A binder for this site on a BON domain-containing protein from Micromonosporaceae faces a mixed chemical problem. The surface combines nonpolar side chains, which favor burial, with backbone groups and charged side chains, which need polar partners once water is displaced. All structures and effects described here come from computation on the interface, and none from laboratory measurement.

Target sequence: MAQTPHGTDRNLQAGIADLLKRMAGETAHVGVSVRGGMVTLFGEVGSTTERLRTRQAAIGMHGVRGVADEMVVREPGTPGASDADLTQLANRLLATDAAVPAGAVRADVRGCVLTLSGAVAVTGQREAAARAVRNLPGIVGLRDDIRVARPATDDDRRSG

Starting minibinder, 83 residues: PSDREFVERYIRLFRRAARELGDEDMLEKVEEAERRVRRSRRAFRRFLRRVRAAVENGFVDPEDPESLQRLLYKVYNSIRGLN

Predicted complex (target, then binder):
């Protein structure tokens, strides 16, 4: 059942938000939503260590059935990045991810929107590319234009 | 509508969403974003660019408070980084 927030979820949201506020550091920039005991964490943290601690804190709250982690790691003191800086960072993240085939996928950031393009052999590689860059700080959304390659031709439906 | 009118409209939508969700942290962040946008041309431009991009590309549903919540945190975290 799709639910509006009710007393249990609202209380849990408030409790987790309060817990995160008491934890020092970048966790003050993390948002919390709760639906049916499933917690989603979003926003920014200052390190991967802080991300893990934040997730563990939410998991440990009474009444939490699960945690979806949508947090972005952003090092303190990093100024707002240009589209060019974000494009370069995104392409470095793709290049260092073992699940993304080398040279197969390219990122381009324009107007705070990240677009992935290229071709991969299997859907899992497309998903890995999206995961590698989905939480890039400073973007508002991701367009996944990656094609999953098919045998033989560019478009065998049209080749005939 | 002007860029200023667009920004002010979305600040109101974010505030309404925060109240509908009962999310006091979100409300605090909306109020801080509003203060920064009024004080800083860079903050204003960052707010504007991100919200407009999200709206134009369908990454936000203005009728869904949780969709607005997600966008507000992205915008807030971009603006606070200007310090």
């Amino acid at each position: 059942m799709a639910q509006t927030p009710h007393g249990t979820d609202r209380n849990l949201q408030a409790g987790i938000a309060d817990l995160l506020k008491r934890m020092a550091g970048e966790t003050a920039h993390v948002g919390v939503s709760v639906r049916g005991g499933m917690v989603t964490l979003f926003g920014e943290v200052g390190s991967t260590t802080e991300r893990l601690r934040t997730r563990q804190a939410a998991i440990g709250m009474h009444g939490v059935r699960g945690v979806a982690d949508e947090m972005v790691v952003r090092e303190p003191g990093t100024p707002g990045a240009s589209d060019a800086d974000l494009t370069q960072l995104a392409n470095r993240l793709l290049a260092t991810d073992a699940a993304v085939p080398a040279g197969a996928v390219r990122a381009d950031v324009r107007g705070c929107v990240l677009t992935l393009s290229g071709a991969v052999a299997v859907t899992g590689q497309r998903e890995a590319a999206a995961r590698a860059v989905r939480n890039l700080p400073g973007i508002v959304g991701l367009r996944d234009d990656i094609r999953v390659a098919r045998p033989a031709t560019d478009d065998d439906r049209r080749s005939g | 509508p002007s860029d200023r009118e667009f920004v002010e409209r979305y600040i109101r939508l974010f505030r309404r969403a925060a109240r509908e969700l009962g999310d006091e942290d979100m409300l605090e962040k909306v109020e801080e974003a509003e203060r920064r946008v009024r004080r800083s041309r860079r903050a204003f431009r960052r707010f504007l660019r991100r919200v407009r991009a999200a709206v134009e590309n369908g990454f936000v549903d203005p009728e869904d408070p949780e969709s607005l919540q997600r966008l507000l945190y992205k915008v807030y975290n971009s603006i606070r980084g200007l310090n």

At the start, binder helix 4 lays Q69, R70 and Y73 against target F42. Binder R50 and A54, in helix 3, and loop residue F59 gather around target V140, while helices 1 and 2 reach target R10 and K21. Each mutant is made from, and compared with, the best design so far, called the incumbent.

With D23S, R70E and K74R, predicted affinity falls sharply, and no reliable complex emerges. In the incumbent, R70 rests on target F42 and pairs with target E70, K74 hydrogen-bonds to the backbone of target V140, and loop residue D23 is peripheral. Reversing the charge at binder position 70 plausibly turns attraction into repulsion, although that replacement is not isolated.

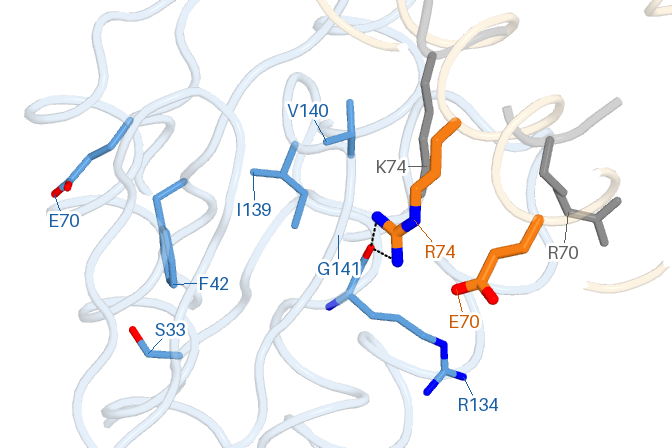
K74R and R70E, with old side chains in gray, new ones in orange, and target residues including F42, E70 and V140 in blue. Here and below, any dashes link polar atoms that lie close in one sampled model; the description keeps to bonds found in a majority of the models.

The mutant carrying R46Y, A53S and Y76S is expected to be a much weaker binder. R46 and A53 in helix 3 only graze the target, near its G80 and V113 respectively, and Y76 in helix 4 brushes target H29. These slight contacts do not explain the loss, and the mutant's placement is uncertain.

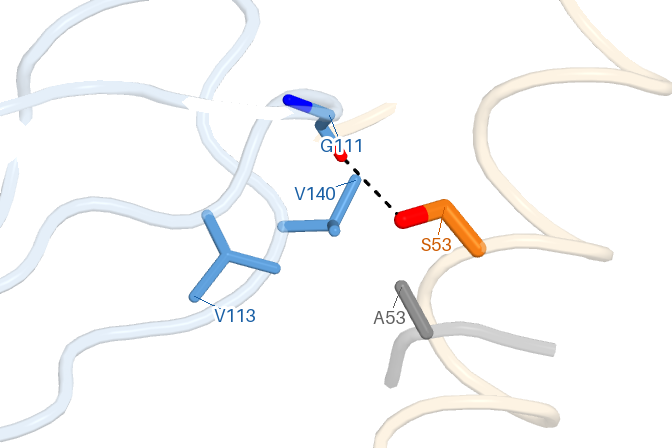
A53S beside target G111, V113 and V140.

G22W, E66Y and R70L together decrease predicted affinity greatly, leaving no well-defined binding mode. Loop residue G22 has little contact to lose, but binder E66 and R70 form salt bridges from helix 4 to target R35 and E70. Neither tyrosine nor leucine supplies a charge, which may contribute.

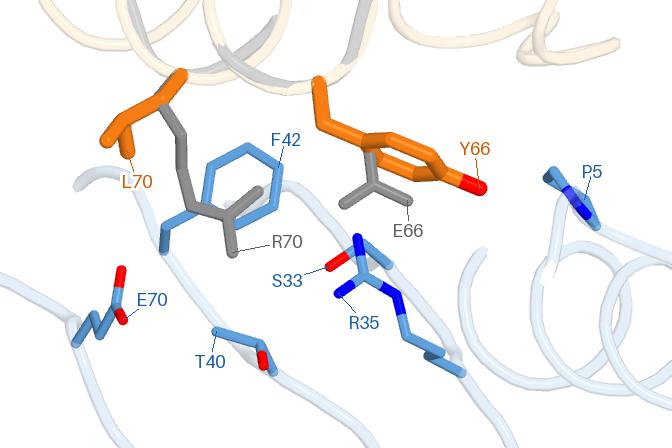
R70L and E66Y, laid onto the incumbent's pose, near target R35, F42 and E70.

For K29S, A54F and Y73L, predicted affinity falls steeply, and the complex cannot be modelled with confidence. Serine may be too short to keep the hydrogen bond from K29, in helix 2, to the backbone of target A28. Phenylalanine may crowd target V140, where alanine fits, and leucine lacks the flat ring that Y73 lays on target V30, G31 and F42.

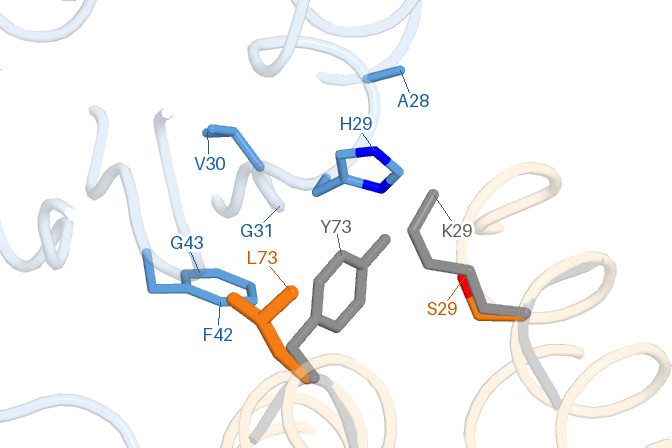
Y73L and K29S, superimposed on the incumbent's pose, with target A28, V30, G31 and F42.

With D25N, Q69N and Y73W, predicted affinity rises sharply. The larger ring of W73 keeps the tyrosine's contacts and extends to target H29. N69 trades packing on target F42 for a hydrogen bond to the backbone of target V32. In helix 2, where D25 hardly engages, N25 lies against target A17 and K21 and bonds to the backbone of target V30. Binder Y76 gains a hydrogen bond to target H29, while K29 loses its bond and E66 its salt bridge. Broader aromatic cover and satisfied strand backbone probably outweigh those losses. This mutant becomes the incumbent.

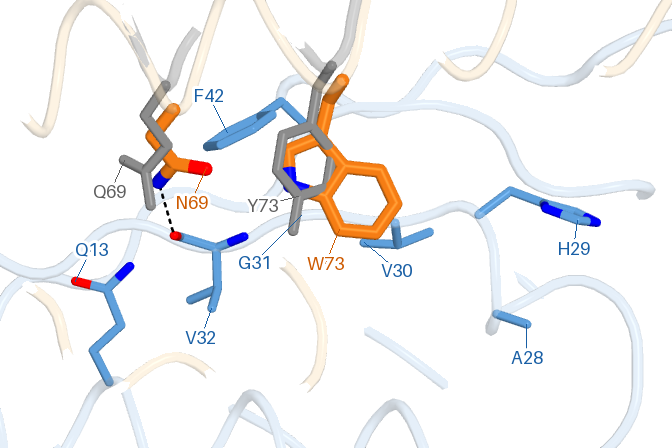
Y73W and Q69N against target H29, V30, G31, V32 and F42.

F59L with E66K is expected to give a far weaker binder, and its position on the target is unresolved. Binder F59 covers target V113, V140, G141 and L142, a nonpolar patch that leucine may fill less well. E66 rests on target S33, and lysine there could be repelled by nearby target R35.

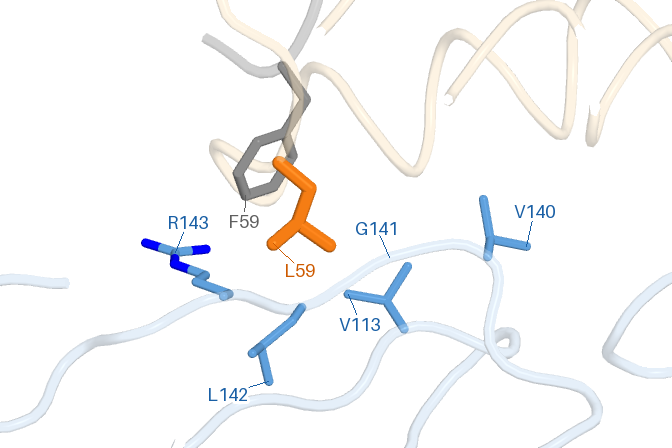
F59L among target V113, V140, G141 and L142.

When R19P, E20Q and E66D are combined, predicted affinity decreases greatly, and no dependable pose is found. The backbones of binder R19 and E20 hydrogen-bond to target R10, so a proline that distorts helix 1 could disturb both. Aspartate also shortens the side chain that reaches target S33.

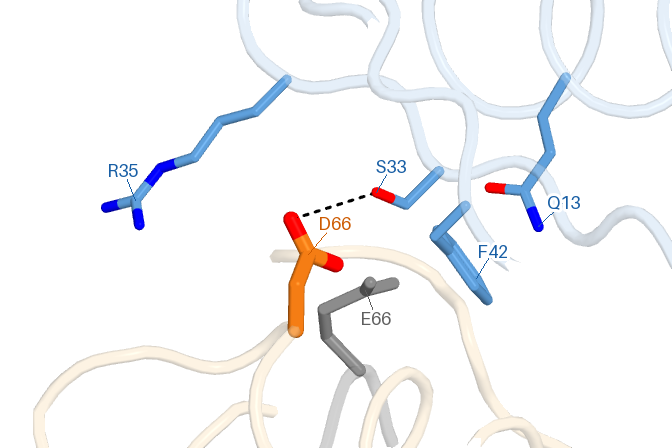
E66D near target S33, R35 and F42.

The combination of R19L, R70K and N77K makes predicted affinity fall far below the incumbent's, without a credible bound structure. R19 binds target R10 through its backbone, which leucine retains. K70 keeps the charge but loses arginine's flat end group beside target F42, and K77 lacks the amide of N77, which bonds from helix 4 to the backbone of target H29. Their separate effects are unknown.

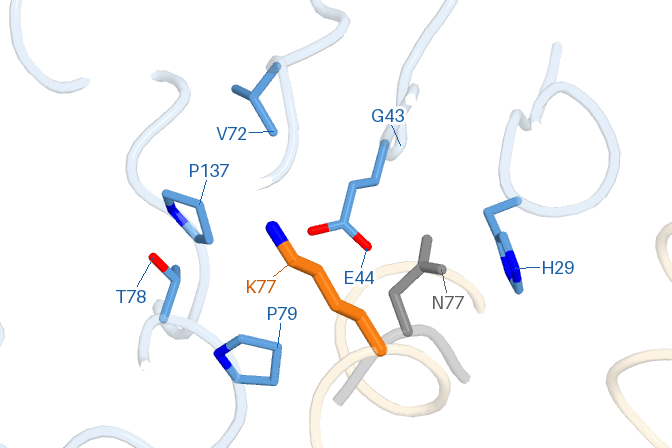
N77K with target H29, G43, E44 and P137.

The L21K and A53S mutant is expected to be a much weaker binder. In helix 1, L21's packing on target Q13 gives way to hydrogen bonds with target Q13 and R10, and S53 gains one to the backbone of target G111. However, binder R19 loses its bond to target R10, and N25 its packing on target A17. The new bonds may not repay the cost of stripping water from polar groups.

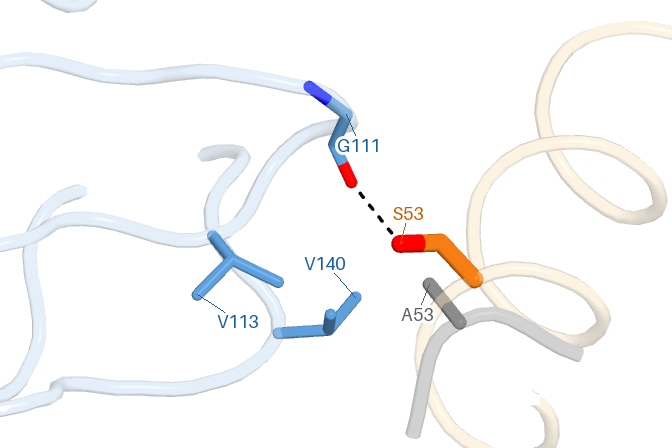
A53S facing target G111, V113 and V140.

With R50M, N57S and N77H, predicted affinity decreases steeply. M50 still lies against target C112 and V140 but loses arginine's bond to the backbone of target G138. In helix 3, S57 gives up N57's hydrogen bond to target R143. H77 keeps the bond to target H29 and packs more widely, so the lost helix 3 bonds are possible, unproven causes.

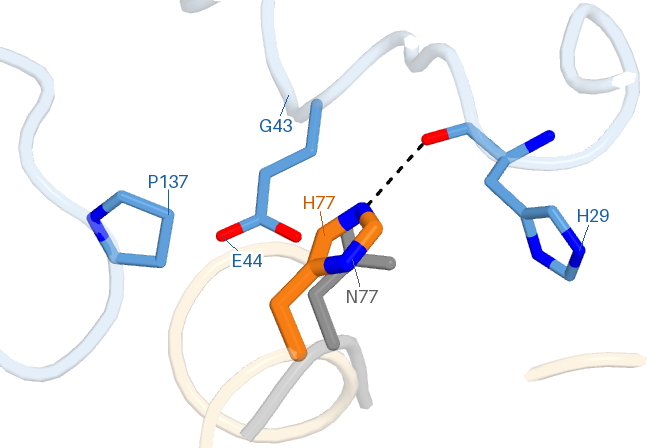
N77H amid target H29, G43, E44 and P137.

E20D, G22Y and K74L bring a large fall in predicted affinity, and the binding mode becomes uncertain. Leucine cannot reproduce the hydrogen bond from lysine to the backbone of target V140. The other replacements alter the end of helix 1 and its loop near target R10, and may also matter.

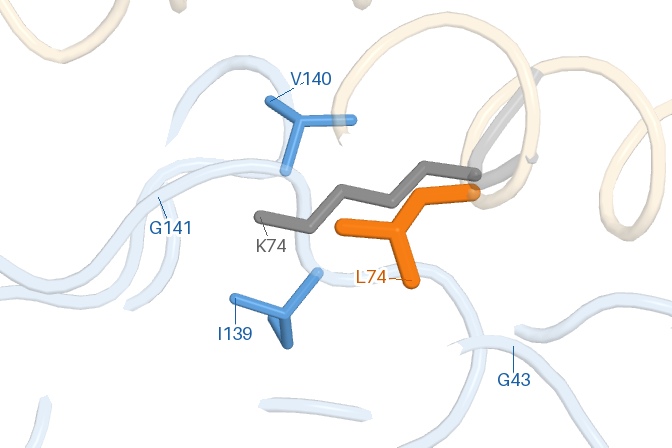
K74L next to target I139, V140 and G141.

R50N with N57Q leaves predicted affinity essentially unchanged, and the incumbent stays. N50 exchanges arginine's contacts for packing on target G111, while Q57 keeps the bond to target R143 and adds contact with target V113. Binder K74 picks up the backbone of target G138, but A54 and F59 lose their packing on target V140. Gains and losses appear to cancel.

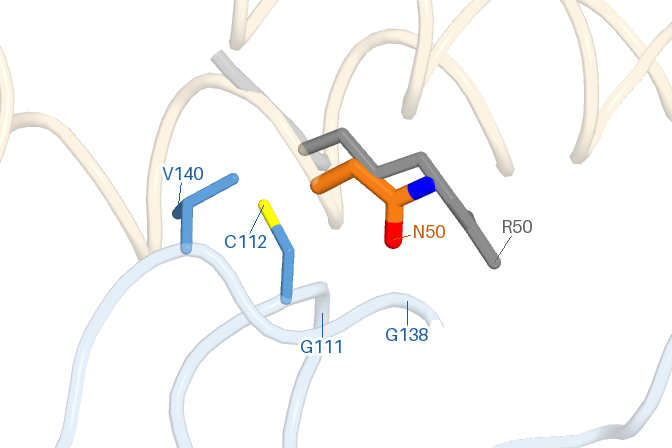
R50N with target G111, C112, G138 and V140.

With F59Y, N69S and N77Y, predicted affinity decreases sharply, and no trustworthy complex results. Y59 brings a hydroxyl to the nonpolar patch around target V140, and the other replacements remove helix 4 amides that bond to the backbones of target V32 and H29. Any of these could be responsible.

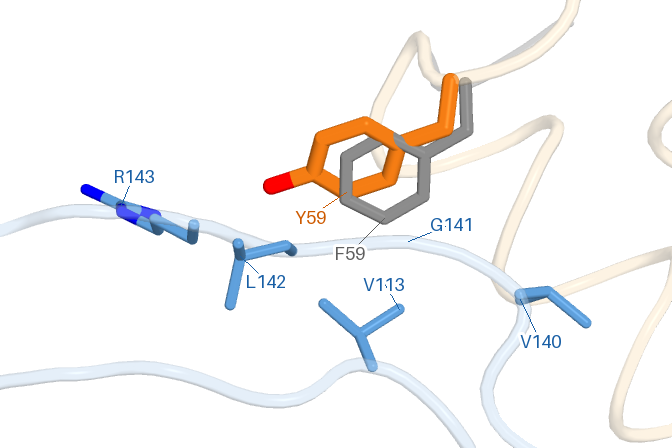
F59Y against target V113, V140, G141 and L142.

The mutant carrying G22W and R50M is expected to be a stronger binder, and it becomes the incumbent. Where glycine offers almost nothing, W22 lies against target R10 and N11, plausibly burying more surface. M50 covers target G138 and V140, and binder R46 takes over the bond to the backbone of target G138. Each replacement appears in an earlier, poorer mutant, suggesting that those losses depend on the accompanying changes.

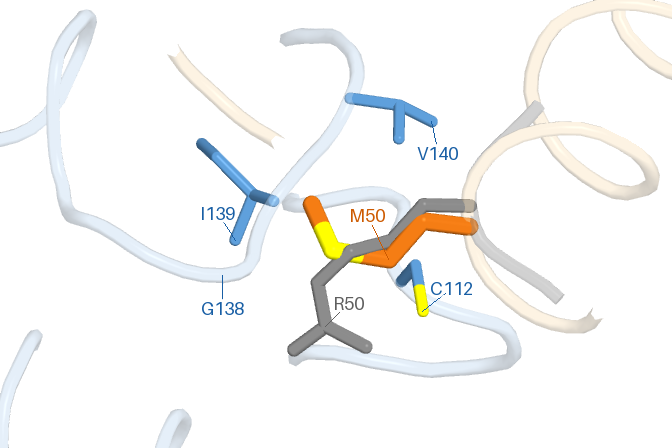
R50M beside target C112, G138 and V140.

For D23P, N57D and Y76R, predicted affinity falls greatly, and the mutant has no clear placement. In the incumbent, D23 hydrogen-bonds to target Q13, N57 to target R143, and Y76 to target H29. Proline removes a polar side chain and constrains the loop, and arginine replaces an aromatic contact. Any attraction between D57 and target R143 seems insufficient to compensate.

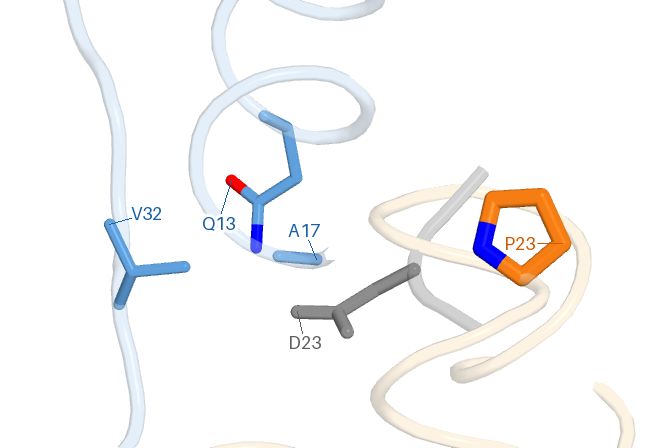
D23P, laid onto the incumbent's pose, near target Q13, A17 and V32.

Adding E66H, L71M and R80Q, all in helix 4, increases predicted affinity, and all are carried forward. H66 hydrogen-bonds to target S33, where glutamate only packs, and leans on target R35, which now pairs with binder D64. M71 retains leucine's contact with target V140. Q80 loses arginine's bonds to target H29 and E44 but removes a positive charge near target R74, perhaps easing repulsion. Binder N77 gains a further bond to target H29, while N25 and Y76 lose their hydrogen bonds.

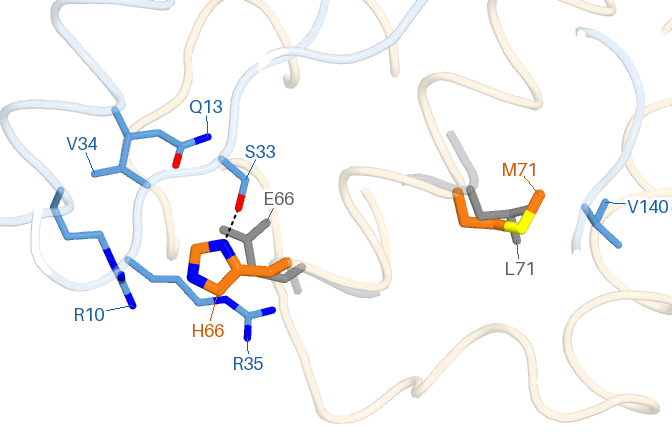
E66H and L71M with target S33, R35 and V140.

N25E, M50L and A54T are expected to give a far weaker binder. E25 forms a salt bridge with target K21 but leaves target A17, L50 shifts from target G138 to C112, and T54 only skims target V140. Binder E20, L21 and W22 also lose contacts with the target helix, suggesting a poorer fit that the new charge pair cannot offset.

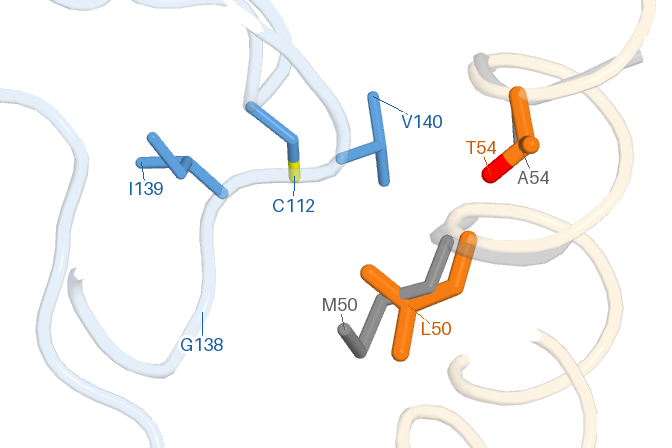
M50L and A54T near target C112, G138 and V140.

The best design carries G22W, D25N, R50M, E66H, Q69N, L71M, Y73W and R80Q. Its interface is confidently modelled, and its predicted affinity is far above that of the start.

Final sequence: PSDREFVERYIRLFRRAARELWDENMLEKVEEAERRVRRSRRAFRRFLRMVRAAVENGFVDPEDPHSLNRMLWKVYNSIQGLN

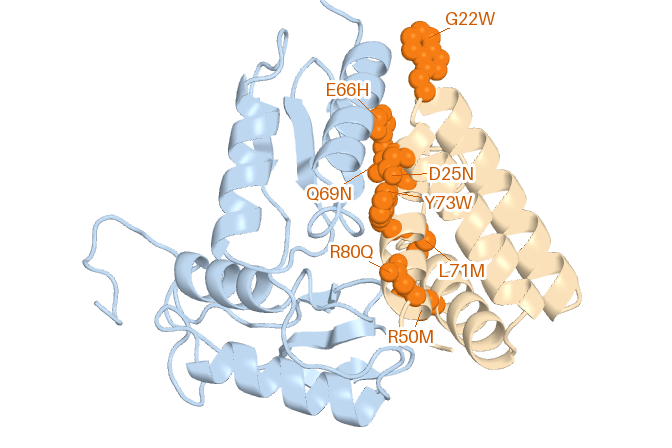
The whole final complex, with the target in pale blue, the binder in pale orange and side chains that differ from the start as orange spheres.

The predictions favor a binder with aromatic rings spread across the site: W73 over target H29 to G31 and F42, F59 on the patch around target V140, and W22 against target R10 and N11. Nonpolar M50, M71 and a small A54 complete the cover of target V140. Around these, they favor N69, K74 and N77 as partners for target backbone, an amide at position 57 for target R143, neutral N25, H66 and Q80, and R70 opposite target E70. They disfavor mutants that replace F59 or R70, put proline in or just after helix 1, or make positions 21, 53 or 54 polar, even when new hydrogen bonds or salt bridges form. Because replacements always come in groups, each single-position preference remains an inference.